# Fitting a nanobody to the calponin-homology domain of sperm flagellar protein 1

This site on the calponin-homology domain of Xenopus laevis sperm flagellar protein 1 posed a problem of mixed chemistry. Hydrophobic side chains from helices and loops lay among charged ones, so a binder had to cover a greasy surface without burying unpaired charges. All structures and binding effects described here were computed, not measured.

Target sequence: EETMQELYTWVDTIPLSRPKRNIARDFSDGVLTAELVKFYFPKLVEMHNYVPANSTTQKLSNWTILNRKVLSKLSFSVPDDVIRKIVQCSPGVVELVLNTLRQKIEEKQ

Starting nanobody: QLQLVESGGGLVQAGGSMRLSCAASRNVADFLMGWHRQAPGKQRELVAKILGSFTLYADSVKGRFTISRDNTKNTVYLQMNSLKVEDTAVYYCAATDLDSSDKYWGQGTQVTVSS

Folding the sequences together gives this model.
Amino acid sequence: EETMQELYTWVDTIPLSRPKRNIARDFSDGVLTAELVKFYFPKLVEMHNYVPANSTTQKLSNWTILNRKVLSKLSFSVPDDVIRKIVQCSPGVVELVLNTLRQKIEEKQ
Amino acid sequence: QLQLVESGGGLVQAGGSMRLSCAASRNVADFLMGWHRQAPGKQRELVAKILGSFTLYADSVKGRFTISRDNTKNTVYLQMNSLKVEDTAVYYCAATDLDSSDKYWGQGTQVTVSS
Repeated sequence: EETMQELYTWVDTIPLSRPKRNIARDFSDGVLTAELVKFYFPKLVEMHNYVPANSTTQKLSNWTILNRKVLSKLSFSVPDDVIRKIVQCSPGVVELVLNTLRQKIEEKQ
Repeated sequence: QLQLVESGGGLVQAGGSMRLSCAASRNVADFLMGWHRQAPGKQRELVAKILGSFTLYADSVKGRFTISRDNTKNTVYLQMNSLKVEDTAVYYCAATDLDSSDKYWGQGTQVTVSS
């Protein structure tokens, strides 16, 4: 946890709509990820596409739309099996995706 | 039901390079794989982890260490460059089955960096 301080510090610098109490749970629906990208690239992200969700179906829908409309423009995508682990709040998975997202954002800036 | 065997550790001078290998007893393509290390008197800490093409590194090793995998050999690697005395530790391979959440550890390999 402490060894990922730079990643957590980066996430904390971005004004997000929900508290960041548990990264695996809080990012599981894809909405905070969309907010992260919108902060850097407002024209790439239309927030109405992403519905805050507790259901597996809606979380999967959010990530699928995010892949197609947003992440593809940053030159990466999250495979379906990884999306399912994120939606399930599997520990240690979403951090990998967020780290790649940070790198892709930096490359595009 | 999964065995992990590390190899490649030893003695190396500061500034040198070393490559660690972790051989898995079966296919681990869908596992979250990683390297951890434990220096004398310290808690075990994450060094790097990999899932598919996604990687994450501890801040202390970014730019110096590279995790990679060869799924045809069921093997995960840690390339360590620009080694420092503070990298001295026992390095452990870890595998997490994301379906069951079971975690497996190797027995560790010693890396000693001398000045």

Numbering runs sequentially along each chain, without an antibody scheme. At the start, binder Phe54 in CDR2 lay against target Phe76, Val78, Pro79, Val82, Leu96, Val97 and Thr100, while binder Asp99 in CDR3 formed a salt bridge with target Lys85. Each variant was compared with its parent, the best design up to that point.

## 1. Asp30Lys + Lys49Asn + Leu56Lys

Binder Asp30 sat near the like charge of target Asp81, Lys49 grazed target Met4, Gly92 and Leu96, and Leu56 rested on target Met4 and Asn99. With all three mutated, the predicted complex was far looser than the parent's. No reliable pose emerged, and the loss could not be assigned to any one mutation.

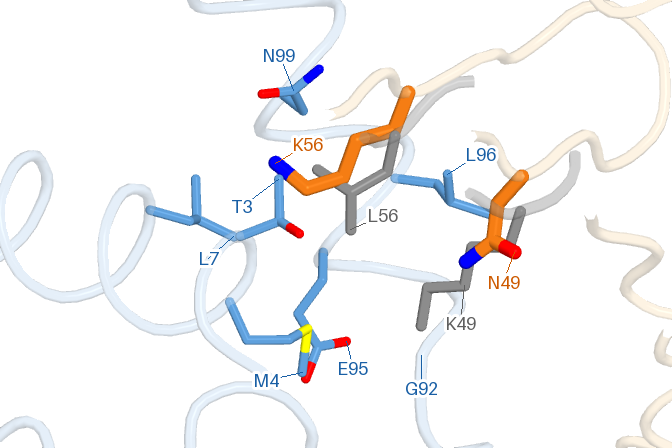
Leu56Lys and Lys49Asn near target Met4, Gly92, Leu96 and Asn99, with old side chains gray, new ones orange and target residues blue. Dashes in these pictures mark polar contacts in a single prediction; the description keeps to bonds found in a majority of the models.

## 2. Ser53Ile

Binder Ser53, in CDR2, had no lasting contact with the target. Once it became isoleucine, the binder was expected to grip about as tightly as the parent, which was retained. Isoleucine found no steady partner either, so its added hydrophobic surface probably went unused.

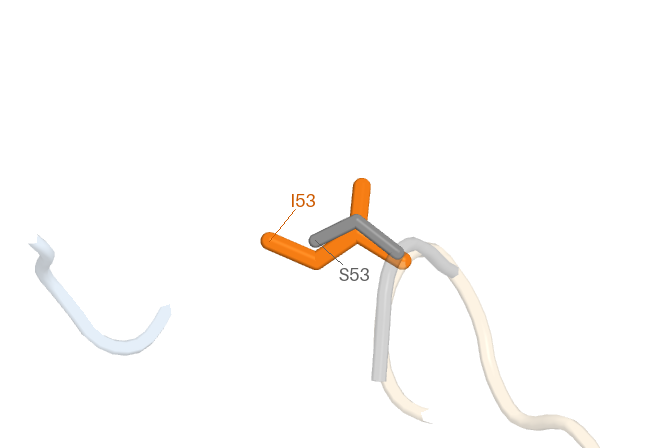
Ser53Ile, with no target residue near enough to be drawn.

## 3. Tyr57Glu

This mutation put an acid in place of a CDR2 tyrosine that only brushed target Thr3. Predicted affinity rose sharply, and the variant became the parent. Glu57 made no stable target contact, although binder Leu56 gained packing against target Glu95. That small change did not readily explain so large a gain.

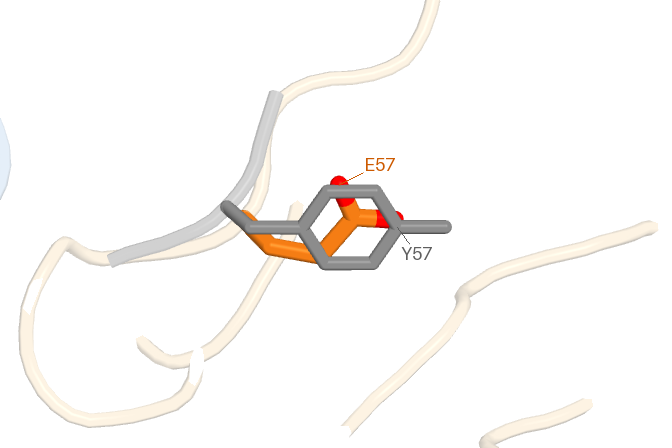
Tyr57Glu, with no target residue within drawing distance.

## 4. Ile50Met

Binder Ile50, in CDR2, made only glancing contact with target Leu96. The complex bearing methionine was modelled as much looser than the parent's.

Met50 had no steady contact, and the pose shifted. Binder Lys49 lost its packing against target Leu96 and its hydrogen bond to the target Gly92 backbone, while binder Leu46, Leu56 and Glu57 picked up target Thr3, Leu96 and Gln103, respectively. The branched isoleucine may have served mainly to hold CDR2 in position.

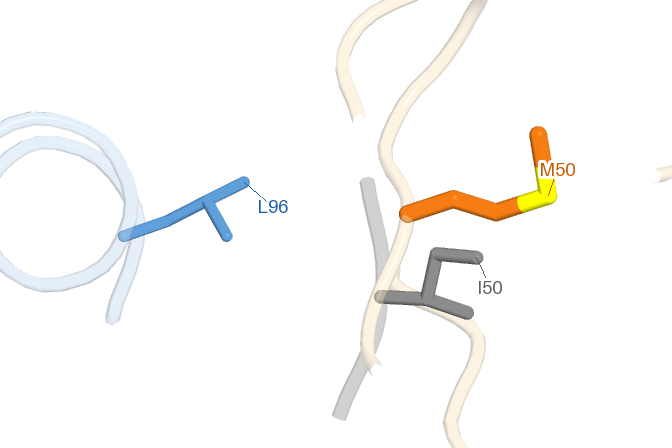
Ile50Met beside target Leu96.

## 5. Leu51Tyr + Ser53Ile + Leu98Thr

Binder Leu51 lay against target Val82, Val93 and Leu96, Ser53 had no steady partner, and Leu98 in CDR3 leaned on target Lys85 and Val93. With these mutations, the binder was predicted to grip more tightly, and all three were carried forward.

Tyr51 packed against target Val82, Lys85 and Val93, while Ile53 remained unengaged. Thr98 kept contact with target Lys85 and added a hydrogen bond to it, plus a backbone hydrogen bond to target Ser90. Binder Asp30 traded its proximity to target Asp81 for a salt bridge with Lys85, and binder Leu32 reached target Gly92, though binder Lys49 lost its hydrogen bond there. Better pairing around target Lys85 plausibly helped, but no single mutation could be credited.

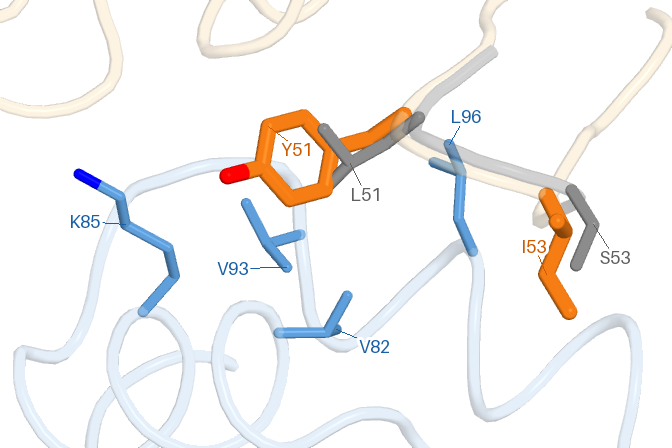
Leu51Tyr and Ser53Ile with target Val82, Lys85, Val93 and Leu96.

## 6. Glu57Tyr

This mutation restored tyrosine where binder Glu57 had no steady contact. Computed affinity held about level, and Glu57 stayed. Tyr57 again brushed target Thr3, which binder Leu56 now touched too. The earlier advantage of glutamate therefore seemed to depend on the surrounding sequence.

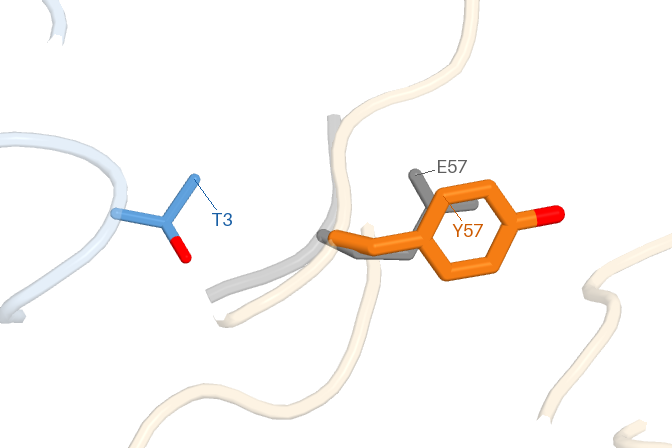
Glu57Tyr beside target Thr3.

## 7. Tyr51Trp

Binder Tyr51 sat against target Val82, Lys85 and Val93. With tryptophan there, the predicted complex was far looser than the parent's and had no dependable pose. The larger indole was probably too bulky for a space that had accepted leucine and tyrosine.

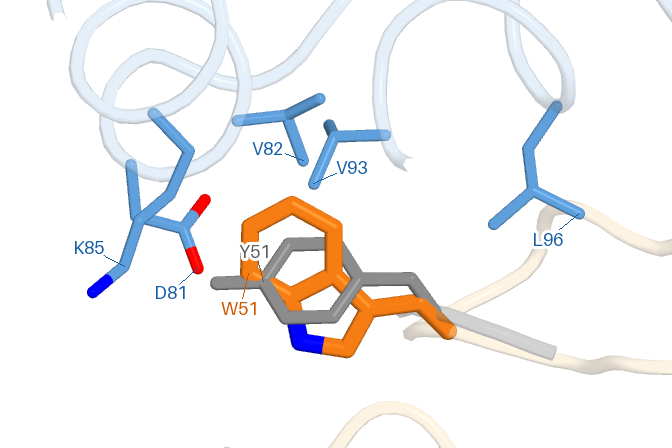
Tyr51Trp among target Asp81, Val82, Lys85, Val93 and Leu96.

## 8. Ile50Phe + Tyr51Asp + Ala58Thr

In the binder's CDR2, Ile50 and Ala58 lightly touched target Leu96 and Thr3, respectively, while Tyr51 covered target Val82, Lys85 and Val93. Once all three were replaced, the expected grip was far weaker, and the binder could not be placed reliably. A carboxylate facing valines or crowding at position 50 could each have contributed.

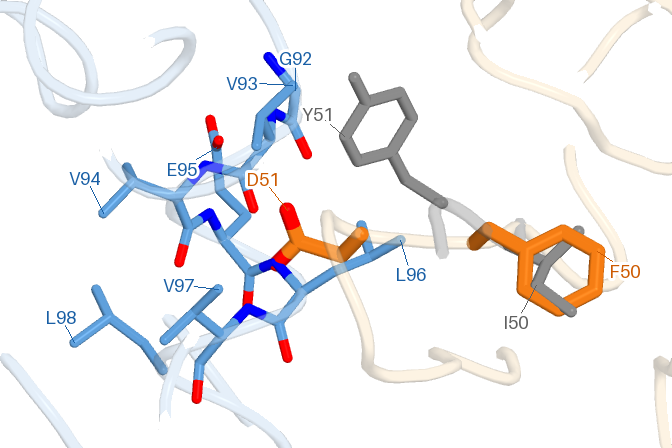
Tyr51Asp and Ile50Phe, overlaid on the parent's pose, near target Gly92, Val93, Leu96 and Val97.

## 9. Gly52Ser + Leu56Phe

Binder Gly52 had no steady contact, whereas Leu56 packed against target Met4, Leu96 and Asn99. Predicted affinity rose with this pair of CDR2 mutations, and both passed into the parent.

Ser52 grazed target Pro79 and Val82, and Phe56 packed against target Met4 alone. Binder Lys103 gained a salt bridge with target Glu1, while binder Asp30 lost its bridge to target Lys85. Aromatic rings often pair well with methionine, and replacing glycine can stiffen a loop, so either mutation may have helped.

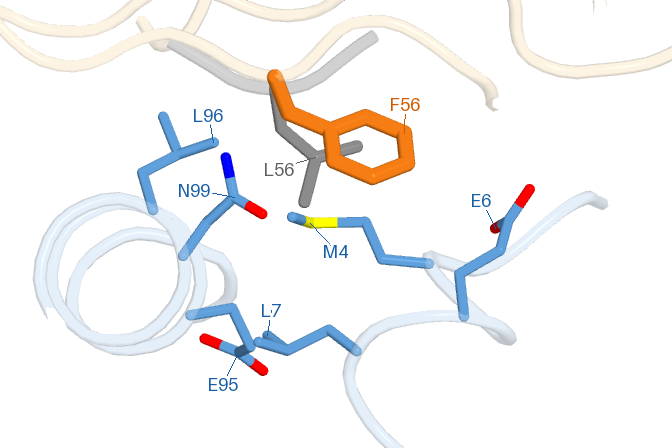
Leu56Phe near target Met4, Leu96 and Asn99.

## 10. Leu32Ile + Tyr51Arg + Phe56Asp

Binder Leu32, in CDR1, rested on target Gly92 and Leu96, Tyr51 on target Val82, Lys85 and Val93, and Phe56 on target Met4. The triple variant's complex was computed to be far looser, with no trustworthy pose. Placing two charges on largely nonpolar contacts was a likely cause, though the individual effects were not separated.

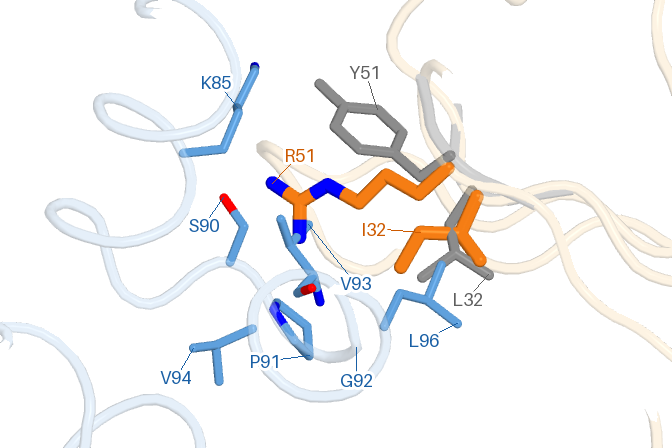
Tyr51Arg and Leu32Ile, overlaid on the parent's pose, near target Lys85, Gly92, Val93 and Leu96.

## 11. Leu32Asn

Here only binder Leu32, against target Gly92 and Leu96, was changed. With asparagine, the binder was predicted to hold the target much more loosely, and no clear pose emerged. An amide of similar size probably could not replace leucine's hydrophobic packing or repay the cost of shedding water.

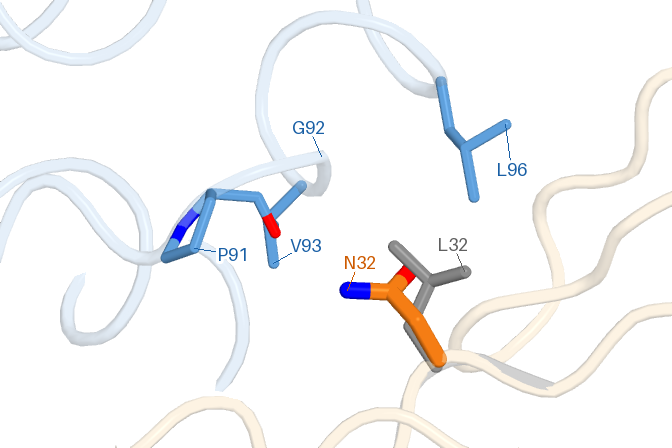
Leu32Asn, overlaid on the parent's pose, near target Pro91, Gly92, Val93 and Leu96.

## 12. Tyr51Arg

This single mutation removed the binder's ring from target Val82, Lys85 and Val93. Modelled affinity fell steeply, leaving no reliable pose. Arginine presumably brought positive charge too close to the lysine and the nonpolar valines. It could alone have accounted for the loss in variant 10, which therefore said little about Leu32Ile or Phe56Asp.

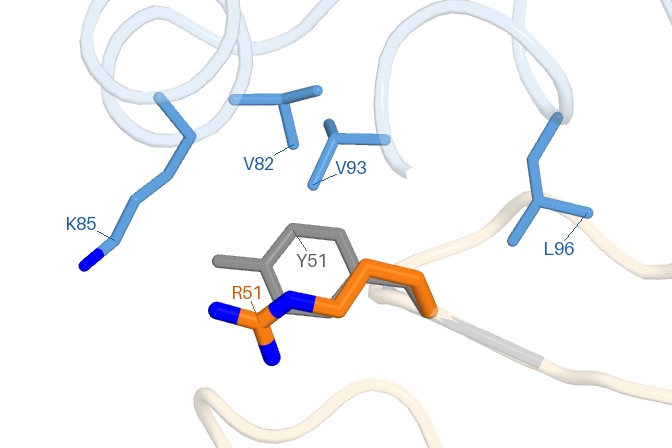
Tyr51Arg, overlaid on the parent's pose, among target Val82, Lys85, Val93 and Leu96.

## 13. Phe56Val + Thr98Gln + Lys103Tyr

Binder Phe56 touched target Met4, Thr98 hydrogen-bonded with target Lys85 and Ser90, and Lys103 in CDR3 paired with target Glu1. The predicted complex with these mutations was much looser than the parent's.

Val56 reached target Met4, Leu96 and Asn99, Gln98 bonded only to the backbone of target Pro91, and Tyr103 had no steady partner. The lost CDR3 polar contacts may have mattered, even though binder Asp30 regained its bridge to target Lys85.

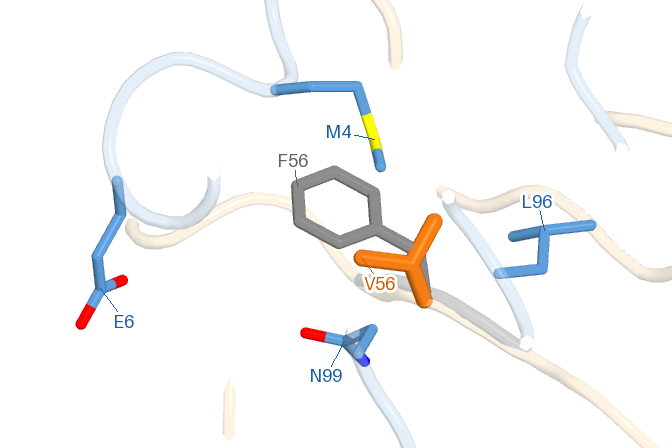
Phe56Val near target Met4, Glu6, Leu96 and Asn99.

## 14. Tyr51Glu + Thr98Trp

Binder Tyr51 and Thr98 both lay against target Lys85 and Val93. After both were mutated, the expected grip was far looser, and no pose could be trusted. Glutamate might have paired with the lysine, but it probably suited the valines poorly, and tryptophan may have crowded the same patch.

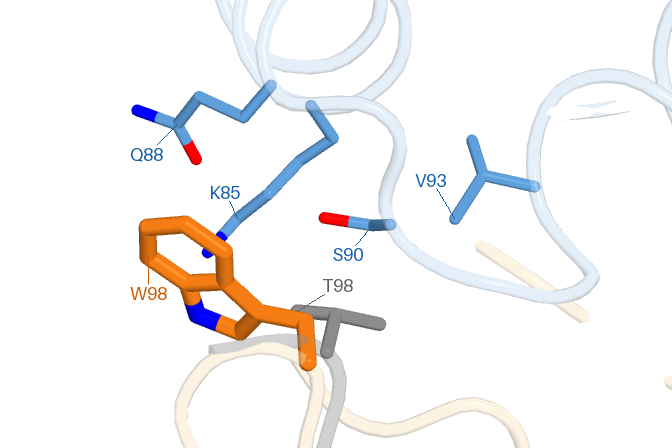
Thr98Trp, overlaid on the parent's pose, near target Lys85, Gln88, Ser90 and Val93.

## 15. Thr55Gln + Thr98His

Binder Thr55, in CDR2, made a backbone hydrogen bond to target Asn99, and Thr98 bonded with target Lys85 and Ser90. Predicted affinity dropped sharply with this pair.

Gln55 preserved the backbone bond, whereas His98 packed against target Ser90 and Val93 without either hydrogen bond. The bridge from binder Lys103 to target Glu1 also disappeared. This pointed toward position 98, although Thr55Gln was not tested separately.

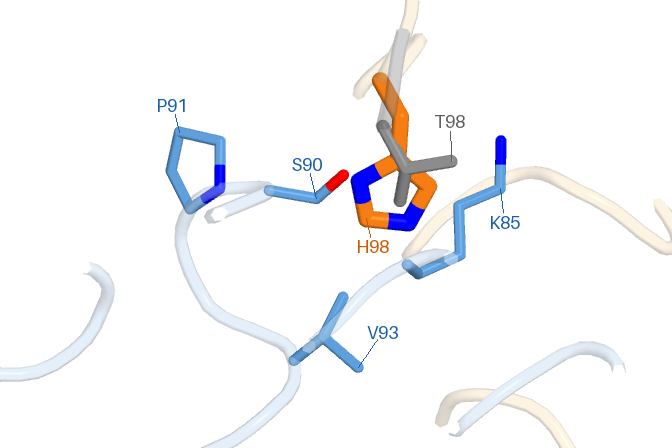
Thr98His near target Lys85, Ser90, Pro91 and Val93.

## 16. Ser100Thr

Binder Ser100, in CDR3, had no persistent target contact. The complex with threonine was predicted to be about as tight as the parent's, so serine stayed. The new side chain was equally unengaged, suggesting that its extra methyl had nothing to cover.

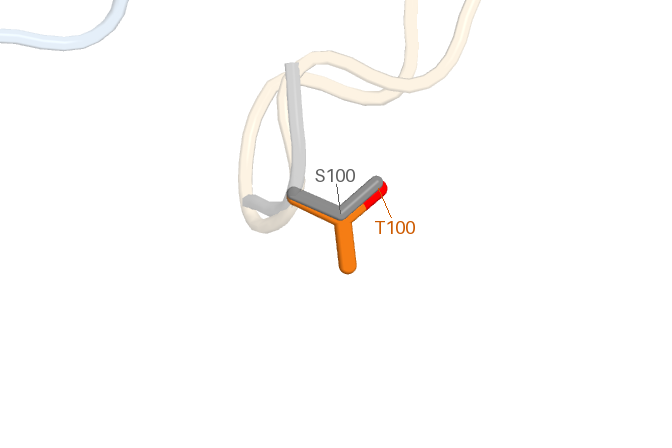
Ser100Thr, with no target residue close enough to show.

## 17. Tyr51Leu + Phe56Leu + Thr98Pro

Binder Tyr51 covered target Val82, Lys85 and Val93, Phe56 met target Met4, and Thr98 bonded with target Lys85 and Ser90. With two leucines restored and proline introduced, the binder was expected to grip more loosely than the parent.

Leu51 did not reach target Val82, and Leu56 touched target Met4 and Asn99. Pro98 kept the backbone bond to target Ser90 but made no hydrogen bond to target Lys85, which also lost its salt bridge with binder Asp99. Weaker engagement of that lysine was a plausible cause.

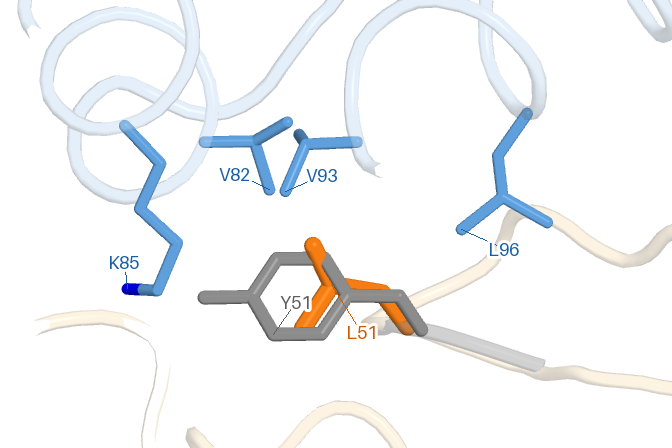
Tyr51Leu among target Val82, Lys85, Val93 and Leu96.

## The resulting design and what the target favored

The best design was variant 9, predicted to bind far better than the starting nanobody. It carried Leu51Tyr + Gly52Ser + Ser53Ile + Leu56Phe + Tyr57Glu + Leu98Thr, and its interface was modelled with confidence.

Final sequence: QLQLVESGGGLVQAGGSMRLSCAASRNVADFLMGWHRQAPGKQRELVAKIYSIFTFEADSVKGRFTISRDNTKNTVYLQMNSLKVEDTAVYYCAATDTDSSDKYWGQGTQVTVSS

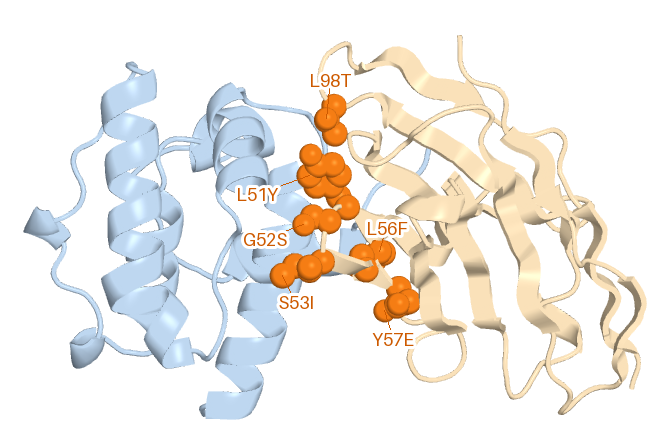
The final complex, with the target pale blue, the binder pale orange and side chains that differ from the start as orange spheres.

The predictions favored a hydrophobic center built on CDR2. Binder Phe54, never mutated, covered the patch around target Phe76, Val82 and Leu96. Leucine suited binder position 32, against target Gly92 and Leu96. Uncharged packing residues suited binder position 51, over target Val82 and Val93, and position 56, on target Met4. Leucine served at both, while tyrosine and phenylalanine, respectively, arrived in improved combinations.

At the rim, the predictions favored polar partners: a small hydroxyl side chain at binder position 98 and an acid at 99 for target Lys85, and binder Lys103 for target Glu1. Binder positions 53 and 100 tolerated the changes tried, and the benefit of binder Glu57 depended on context.

On the binder, the clearest changes to avoid were Tyr51Trp, Tyr51Arg, Leu32Asn and Ile50Met, each enough to lower predicted affinity greatly. Acids at 51, charges or valine at 56, and glutamine, histidine, tryptophan or proline at 98 were also disfavored, though only tested alongside other mutations.